The binder covers a surface where a β-sheet meets a helix on the double-stranded RNA-binding domain of ribonuclease 3 from Azobacteroides pseudotrichonymphae genomovar. CFP2. It is a 94-residue minibinder that touches this target mainly through its third and fourth helices. All structures and binding changes here are computed, and none has been checked by measurement.

Target: NFKSKLFEWCQKHKILLQFQTLENFTDNNRNVVFQIQALLNNHIAGIGIGYSKRESQQHASQMTWRKIRT

Starting binder: MSEEELEELEPSEEEAKIALRLGAKRLRTKIRGADEYLAEELRFLAELLKKGEISEEEFKRESKRYTRLYSQMRRQYARYLRIFLKVVKEELEQ

Structure prediction before any mutation:
């Protein structure tokens, strides 16, 4: 939902939205934890974390959306 | 040997490369960032709870989940910092 909102906002304002995977790591149960940053016109706008790339992208979008709304 | 003891005996070549690439300044910044991101997340969840947009059960679940995630992030960067400092110390002792 936040990823879709951010995508639509970026299209409206002609902003290039990109996601870049940062270094991942393994938790104590050997699950991979992903960090992904959202870039708006090549500027870092938000960082997300989760147990999948999809989850991390959604979280990064949520963090970016909060900054836009403030 | 436990997994903790094995991990403490010697960093992998890949772990050492990551630690050296990032460096102490960036590693300390990422450790502090994990604390800051968690605080921001918890504040956001508290706002949602006050607005009635999430339940108390959802708030507790999500707060615990993000606390765990950011604790794991912090722990990993702290491990990289220890590896960085160990490598530097060993080079100085030669």
């Amino acid at each position: 939902n936040f990823k879709s909102k951010l995508f639509e906002w970026c299209q409206k304002h002609k902003i290039l939205l990109q996601f870049q995977t940062l270094e991942n790591f393994t938790d104590n149960n050997r699950n991979v934890v992903f960090q992904i940053q959202a870039l708006l016109n090549n500027h870092i706008a938000g960082i997300g974390i989760g147990y999948s790339k999809r989850e991390s992208q959604q979280h990064a979008s949520q963090m970016t959306w909060r900054k836009i709304r403030t | 040997m436990s997994e903790e003891e094995l991990e403490e005996l010697e960093p992998s070549e890949e772990e050492a490369k990551i630690a050296l690439r990032l460096g102490a300044k960036r590693l300390r910044t990422k450790i502090r960032g994990a604390d800051e991101y968690l605080a921001e997340e918890l504040r956001f969840l508290a706002e949602l709870l006050k607005k009635g947009e999430i339940s108390e059960e959802e708030f507790k679940r999500e707060s615990k989940r993000y606390t765990r995630l950011y604790s794991q992030m912090r722990r990993q960067y702290a491990r990289y910092l220890r590896i960085f400092l160990k490598v530097v110390k060993e080079e100085l002792e030669q």

Each candidate is made from, and compared with, the reference: the best design so far, initially the starting binder.

## Y70P

Q: What happens to affinity when Y70P is introduced into the binder?

A: Predicted affinity falls. Y70, in helix 4, rests against target I49, and the mutant cannot be placed reliably. Proline probably both removes that packing and disturbs the helix.

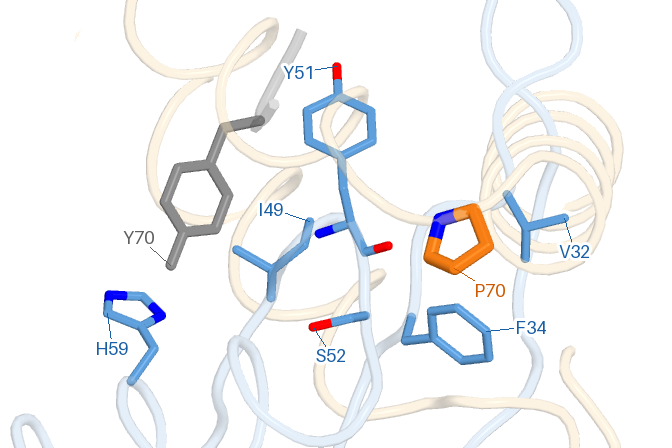
Y70P on the earlier pose near target I49, Y51 and H59, with the old side chain gray, the new one orange and target residues blue. Dashes in these pictures mark polar contacts in a single prediction; a bond that most other predictions lack is treated as absent in the text.

## E3Q+Y66H

Q: How does E3Q+Y66H fare against the reference?

A: It is predicted to fare worse. E3, in helix 1, has no lasting target contact, whereas Y66, in helix 4, lies against target H59. Y66H is the likelier cause, but the mutations come together and yield no dependable model.

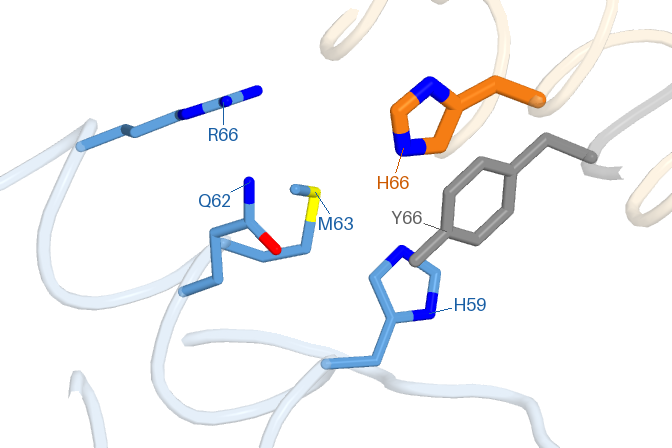
Y66H near target H59, Q62, M63 and R66.

## F44Y

Q: Imagine a binder differing from the reference only by F44Y. How would its affinity compare?

A: Computed affinity is roughly unchanged. Either ring, projecting from helix 3, leans on target R66, and the added hydroxyl finds no partner in this model. F44 stays.

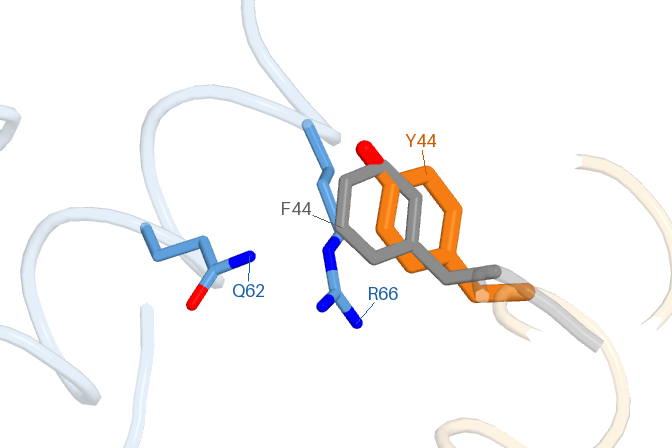
F44Y beside target Q62 and R66.

## R65K

Q: Does the R65K variant hold the target more tightly?

A: The prediction says yes. Both side chains form a salt bridge from helix 4 to target E55, so the contacts do not explain lysine's advantage. This candidate becomes the reference.

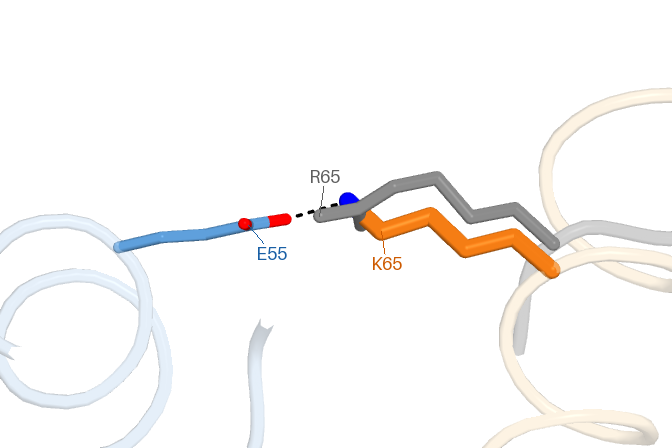
R65K beside target E55.

## E40I

Q: What does E40I do to affinity?

A: Modelled affinity holds steady. Glutamate and isoleucine both touch target M63 from helix 3, so a greasier side chain apparently adds little. E40 stays.

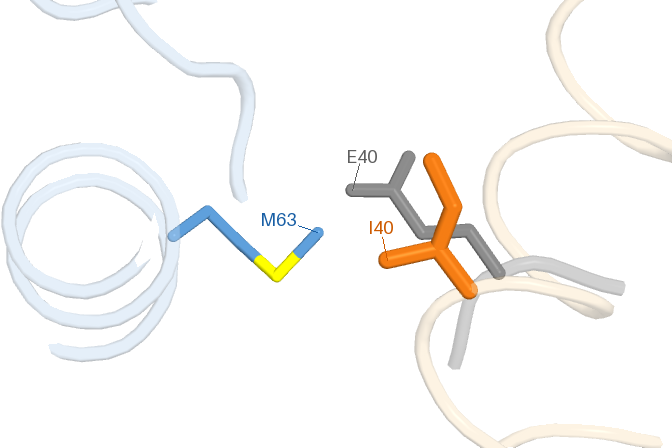
E40I beside target M63.

## Y70L

Q: How does Y70L fare?

A: Worse, by prediction. Leucine loses tyrosine's contact with target I49, and the binder shifts. Binder Y37 gains target I44, while binder E41 trades target H59 for I47. The bridge from K65 to target E55 and the contact of L69 with target V33 both disappear. As proline also does worse, the ring's reach may help seat helix 4.

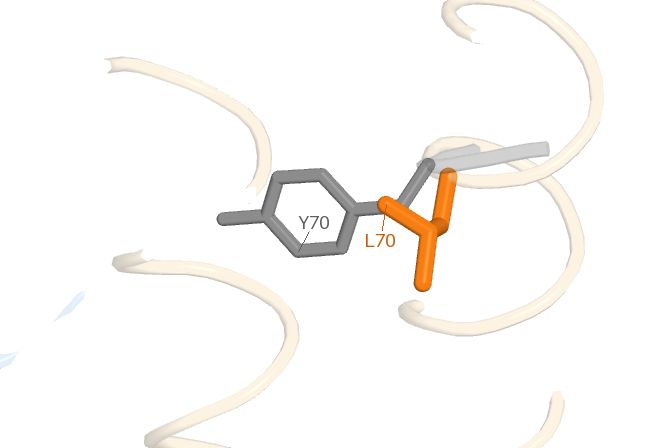
Y70L, with the old binder laid onto the new pose and no target residue close enough to draw.

## E41H

Q: Suppose E41H is the only difference from the reference. How does affinity compare?

A: It is expected to be lower. E41, in helix 3, hydrogen-bonds to target H59. Histidine keeps that bond and adds packing against target H59 and M63, so the contacts leave the drop unexplained. Perhaps a negative charge matters near target R66.

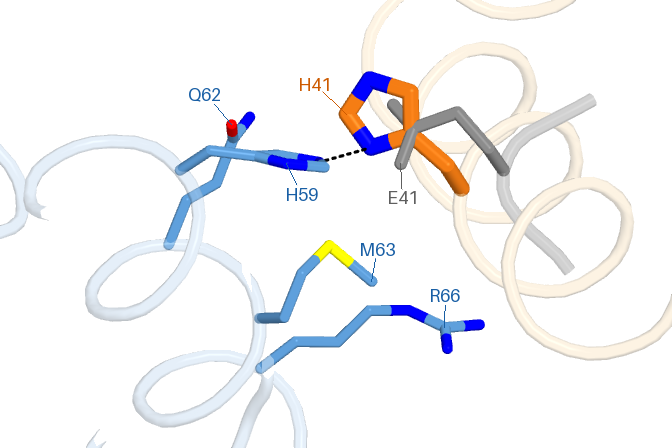
E41H among target H59, Q62, M63 and R66.

## L22Y

Q: Does L22Y tighten the binder's hold?

A: Seemingly not; the predicted grip stays similar. In helix 2, leucine's packing against target E23 gives way to a hydrogen bond. Binder L69 gains target G50, while binder Y77 loses its bond to target Q35. These changes may cancel, and L22 stays.

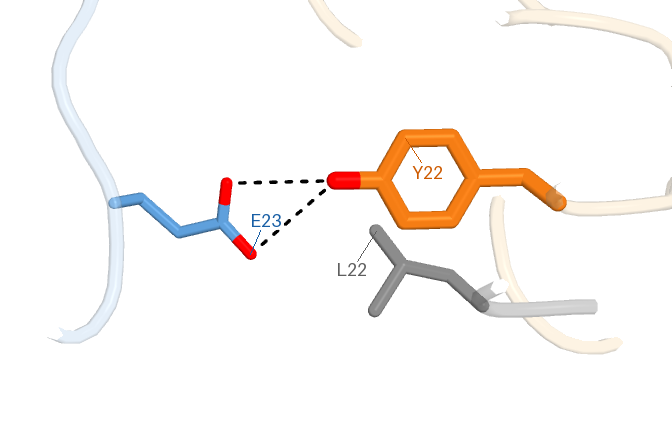
L22Y beside target E23.

## Y66Q

Q: What happens to affinity with Y66Q?

A: Predicted affinity falls sharply. In the reference, Y66 spans I49 on the target's sheet and H59 on its helix. The mutant has no trustworthy pose, but a flexible polar side chain presumably cannot replace that broad ring.

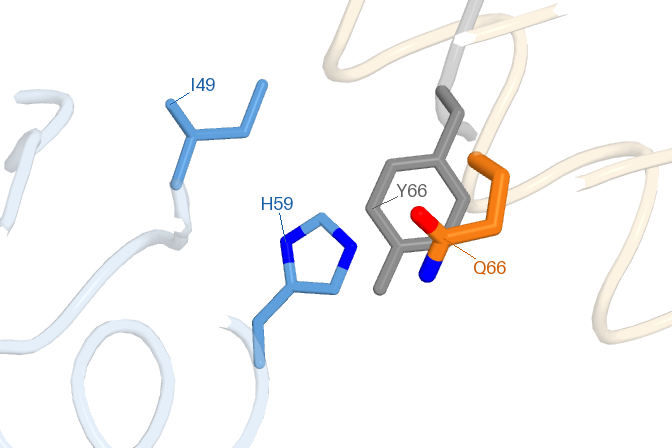
Y66Q near target I49 and H59.

## F44Y alongside K65

Q: How does F44Y fare now that the reference carries R65K?

A: It is predicted to fare better. F44 touches target Q62 and R66 here. Tyrosine keeps the R66 contact and hydrogen-bonds to Q62, while binder L69 gains target G50. The bond, absent in the earlier F44Y candidate, may explain the different outcome. Y44 joins the reference.

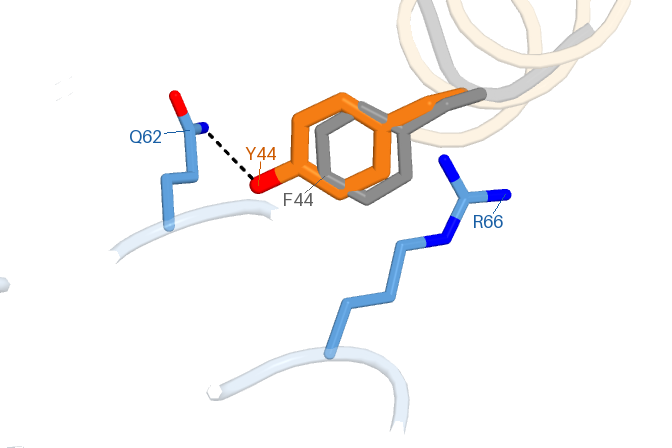
F44Y with target Q62 and R66.

## Y66S

Q: Picture the reference with Y66S alone. How would affinity compare?

A: Computed affinity is far lower. The ring that covers target I49 and H59 is gone, and no reliable complex emerges. Serine is probably too small and polar to fill its place.

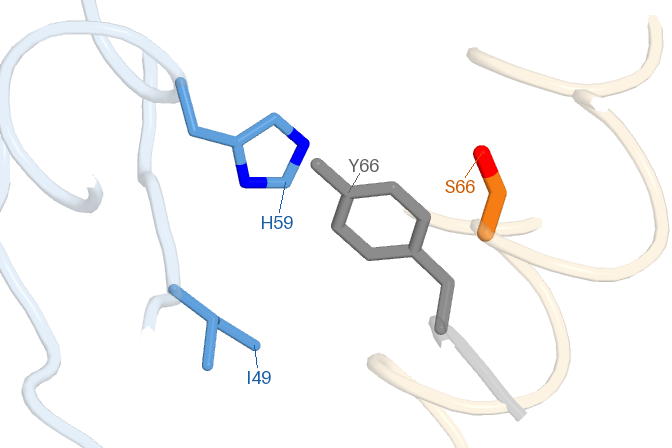
Y66S near target I49 and H59.

## L6E

Q: Does the L6E variant grip more tightly?

A: Apparently not; its modelled hold is similar. Neither residue makes steady contact with the target from helix 1, which likely explains the indifference. L6 stays.

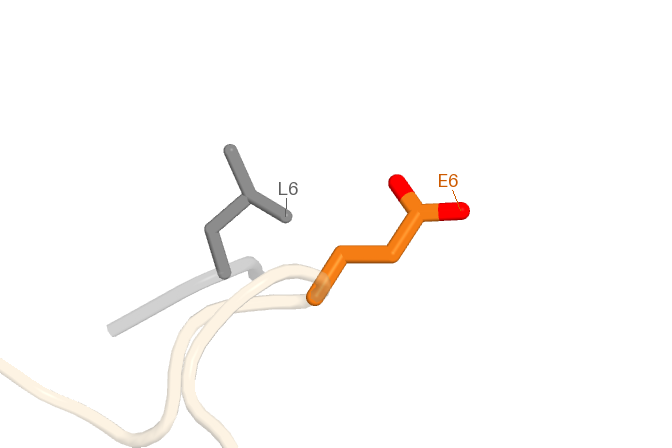
L6E, with the old binder laid onto the new pose and no target residue near enough to show.

## M73V

Q: What happens to affinity when M73V is introduced?

A: Predicted affinity falls. From helix 4, methionine reaches target F25, Q35 and I49, but valine reaches only F25. Binder Y77 also loses its hydrogen bonds to target E23 and Q35. Valine seems too short for this stretch of sheet.

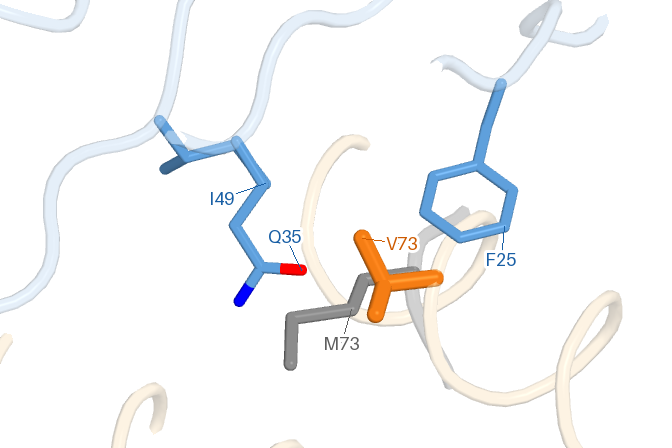
M73V near target F25, Q35 and I49.

## M73R

Q: How does M73R fare against the reference?

A: Far better, by prediction. Arginine gives up target F25 but keeps I49, adds V33 and hydrogen-bonds to Q35. It also engages target E23 through a salt bridge and a backbone hydrogen bond. A long stem with a charged tip seems to suit this nonpolar patch and its polar rim.

The binder shifts, bringing its L22, Y44 and Q72 against target F25, M63 and V33, respectively. Q72 leaves target D27, and Y77 loses its bond to target Q35. R73 is carried forward.

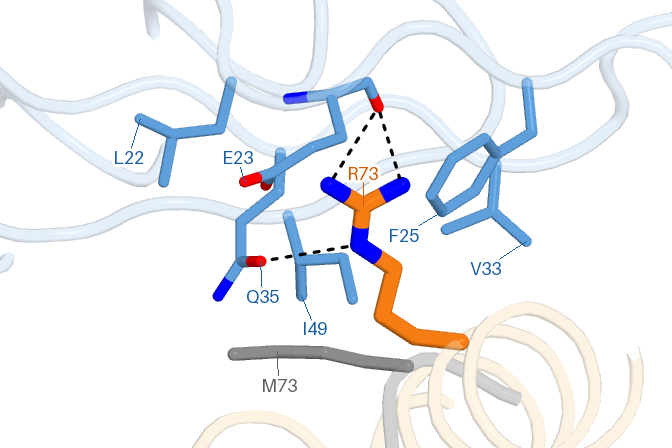
M73R among target E23, F25, V33, Q35 and I49.

## E47Q

Q: Imagine making only E47Q. Where would affinity stand?

A: It is expected to be comparable. E47, in helix 3, forms a salt bridge with target R66, while glutamine makes no lasting contact. That bridge appears dispensable, though the reference keeps E47.

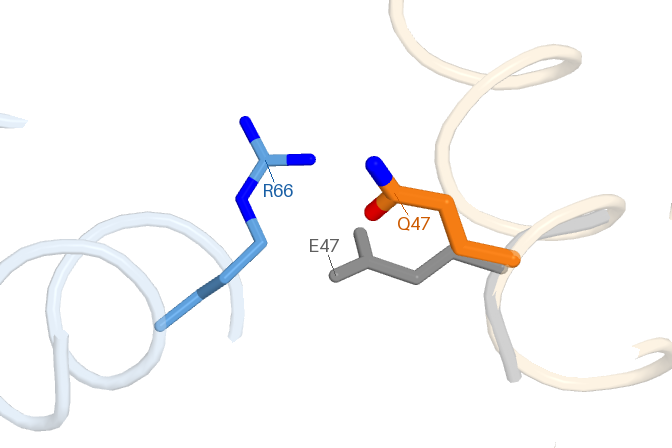
E47Q near target R66.

## Q72A+Q76N

Q: Does Q72A+Q76N hold the target more tightly?

A: In the model, yes. Both helix 4 side chains shorten. Position 72 moves from target V33 to D27, and position 76 keeps target F25 but loses a hydrogen bond to N31.

As the binder shifts, its E41 forms a salt bridge with target R66, K65 meets target Y51, and R75 hydrogen-bonds to target N28. Binder L22 and Y44 leave target F25 and M63, respectively, and K30 loses its bridge to target E23. Smaller side chains may permit better seating, but neither mutation can be credited alone. Both are kept.

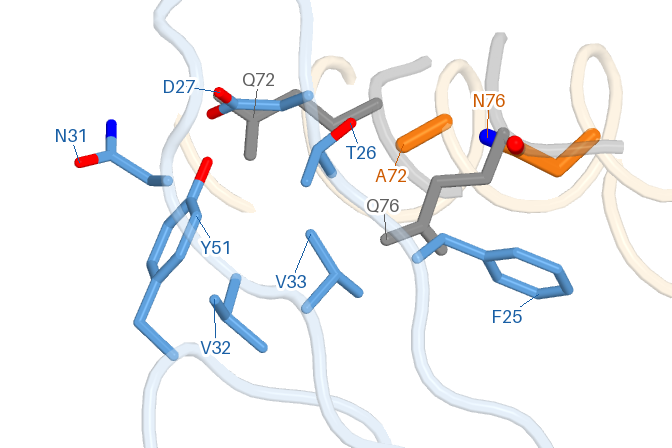
Q72A+Q76N near target F25, D27, N31 and V33.

## What this target favors

The best design carries F44Y+R65K+Q72A+M73R+Q76N and is predicted to bind far better than the start, with a confidently modelled interface.

Final binder: MSEEELEELEPSEEEAKIALRLGAKRLRTKIRGADEYLAEELRYLAELLKKGEISEEEFKRESKKYTRLYSARRRNYARYLRIFLKVVKEELEQ

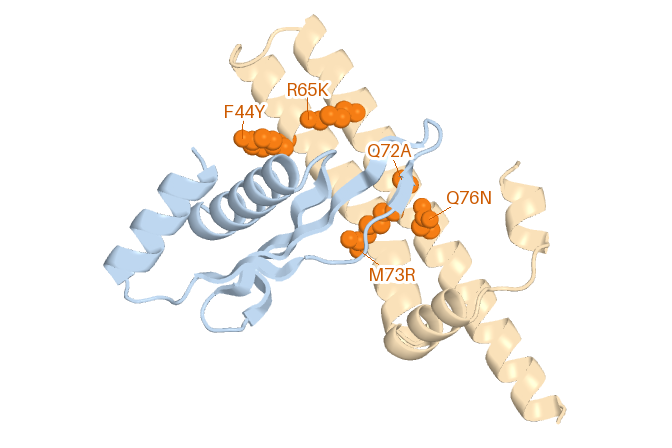
The final complex, with the target pale blue, the binder pale orange and side chains that differ from the start as orange spheres.

The predictions favor a helix 4 core of Y66, L69 and Y70 around target I49, with Y66 also covering target H59. At position 73 they prefer long, positively charged arginine, although only its bond to target Q35 persists in the final model. Lysine is preferred at 65, opposite target E55, as is the smaller pair A72 and N76, near target D27 and F25.

On helix 3, they favor glutamate at 41, facing target H59 and R66. With K65 present, they also favor tyrosine at 44, which ends up against target R66 without its earlier bond to Q62. The mutations tried at binder positions 6, 22, 40 and 47 make little predicted difference. The predictions argue against smaller polar residues at 66, proline or leucine at 70, valine at 73 and histidine at 41.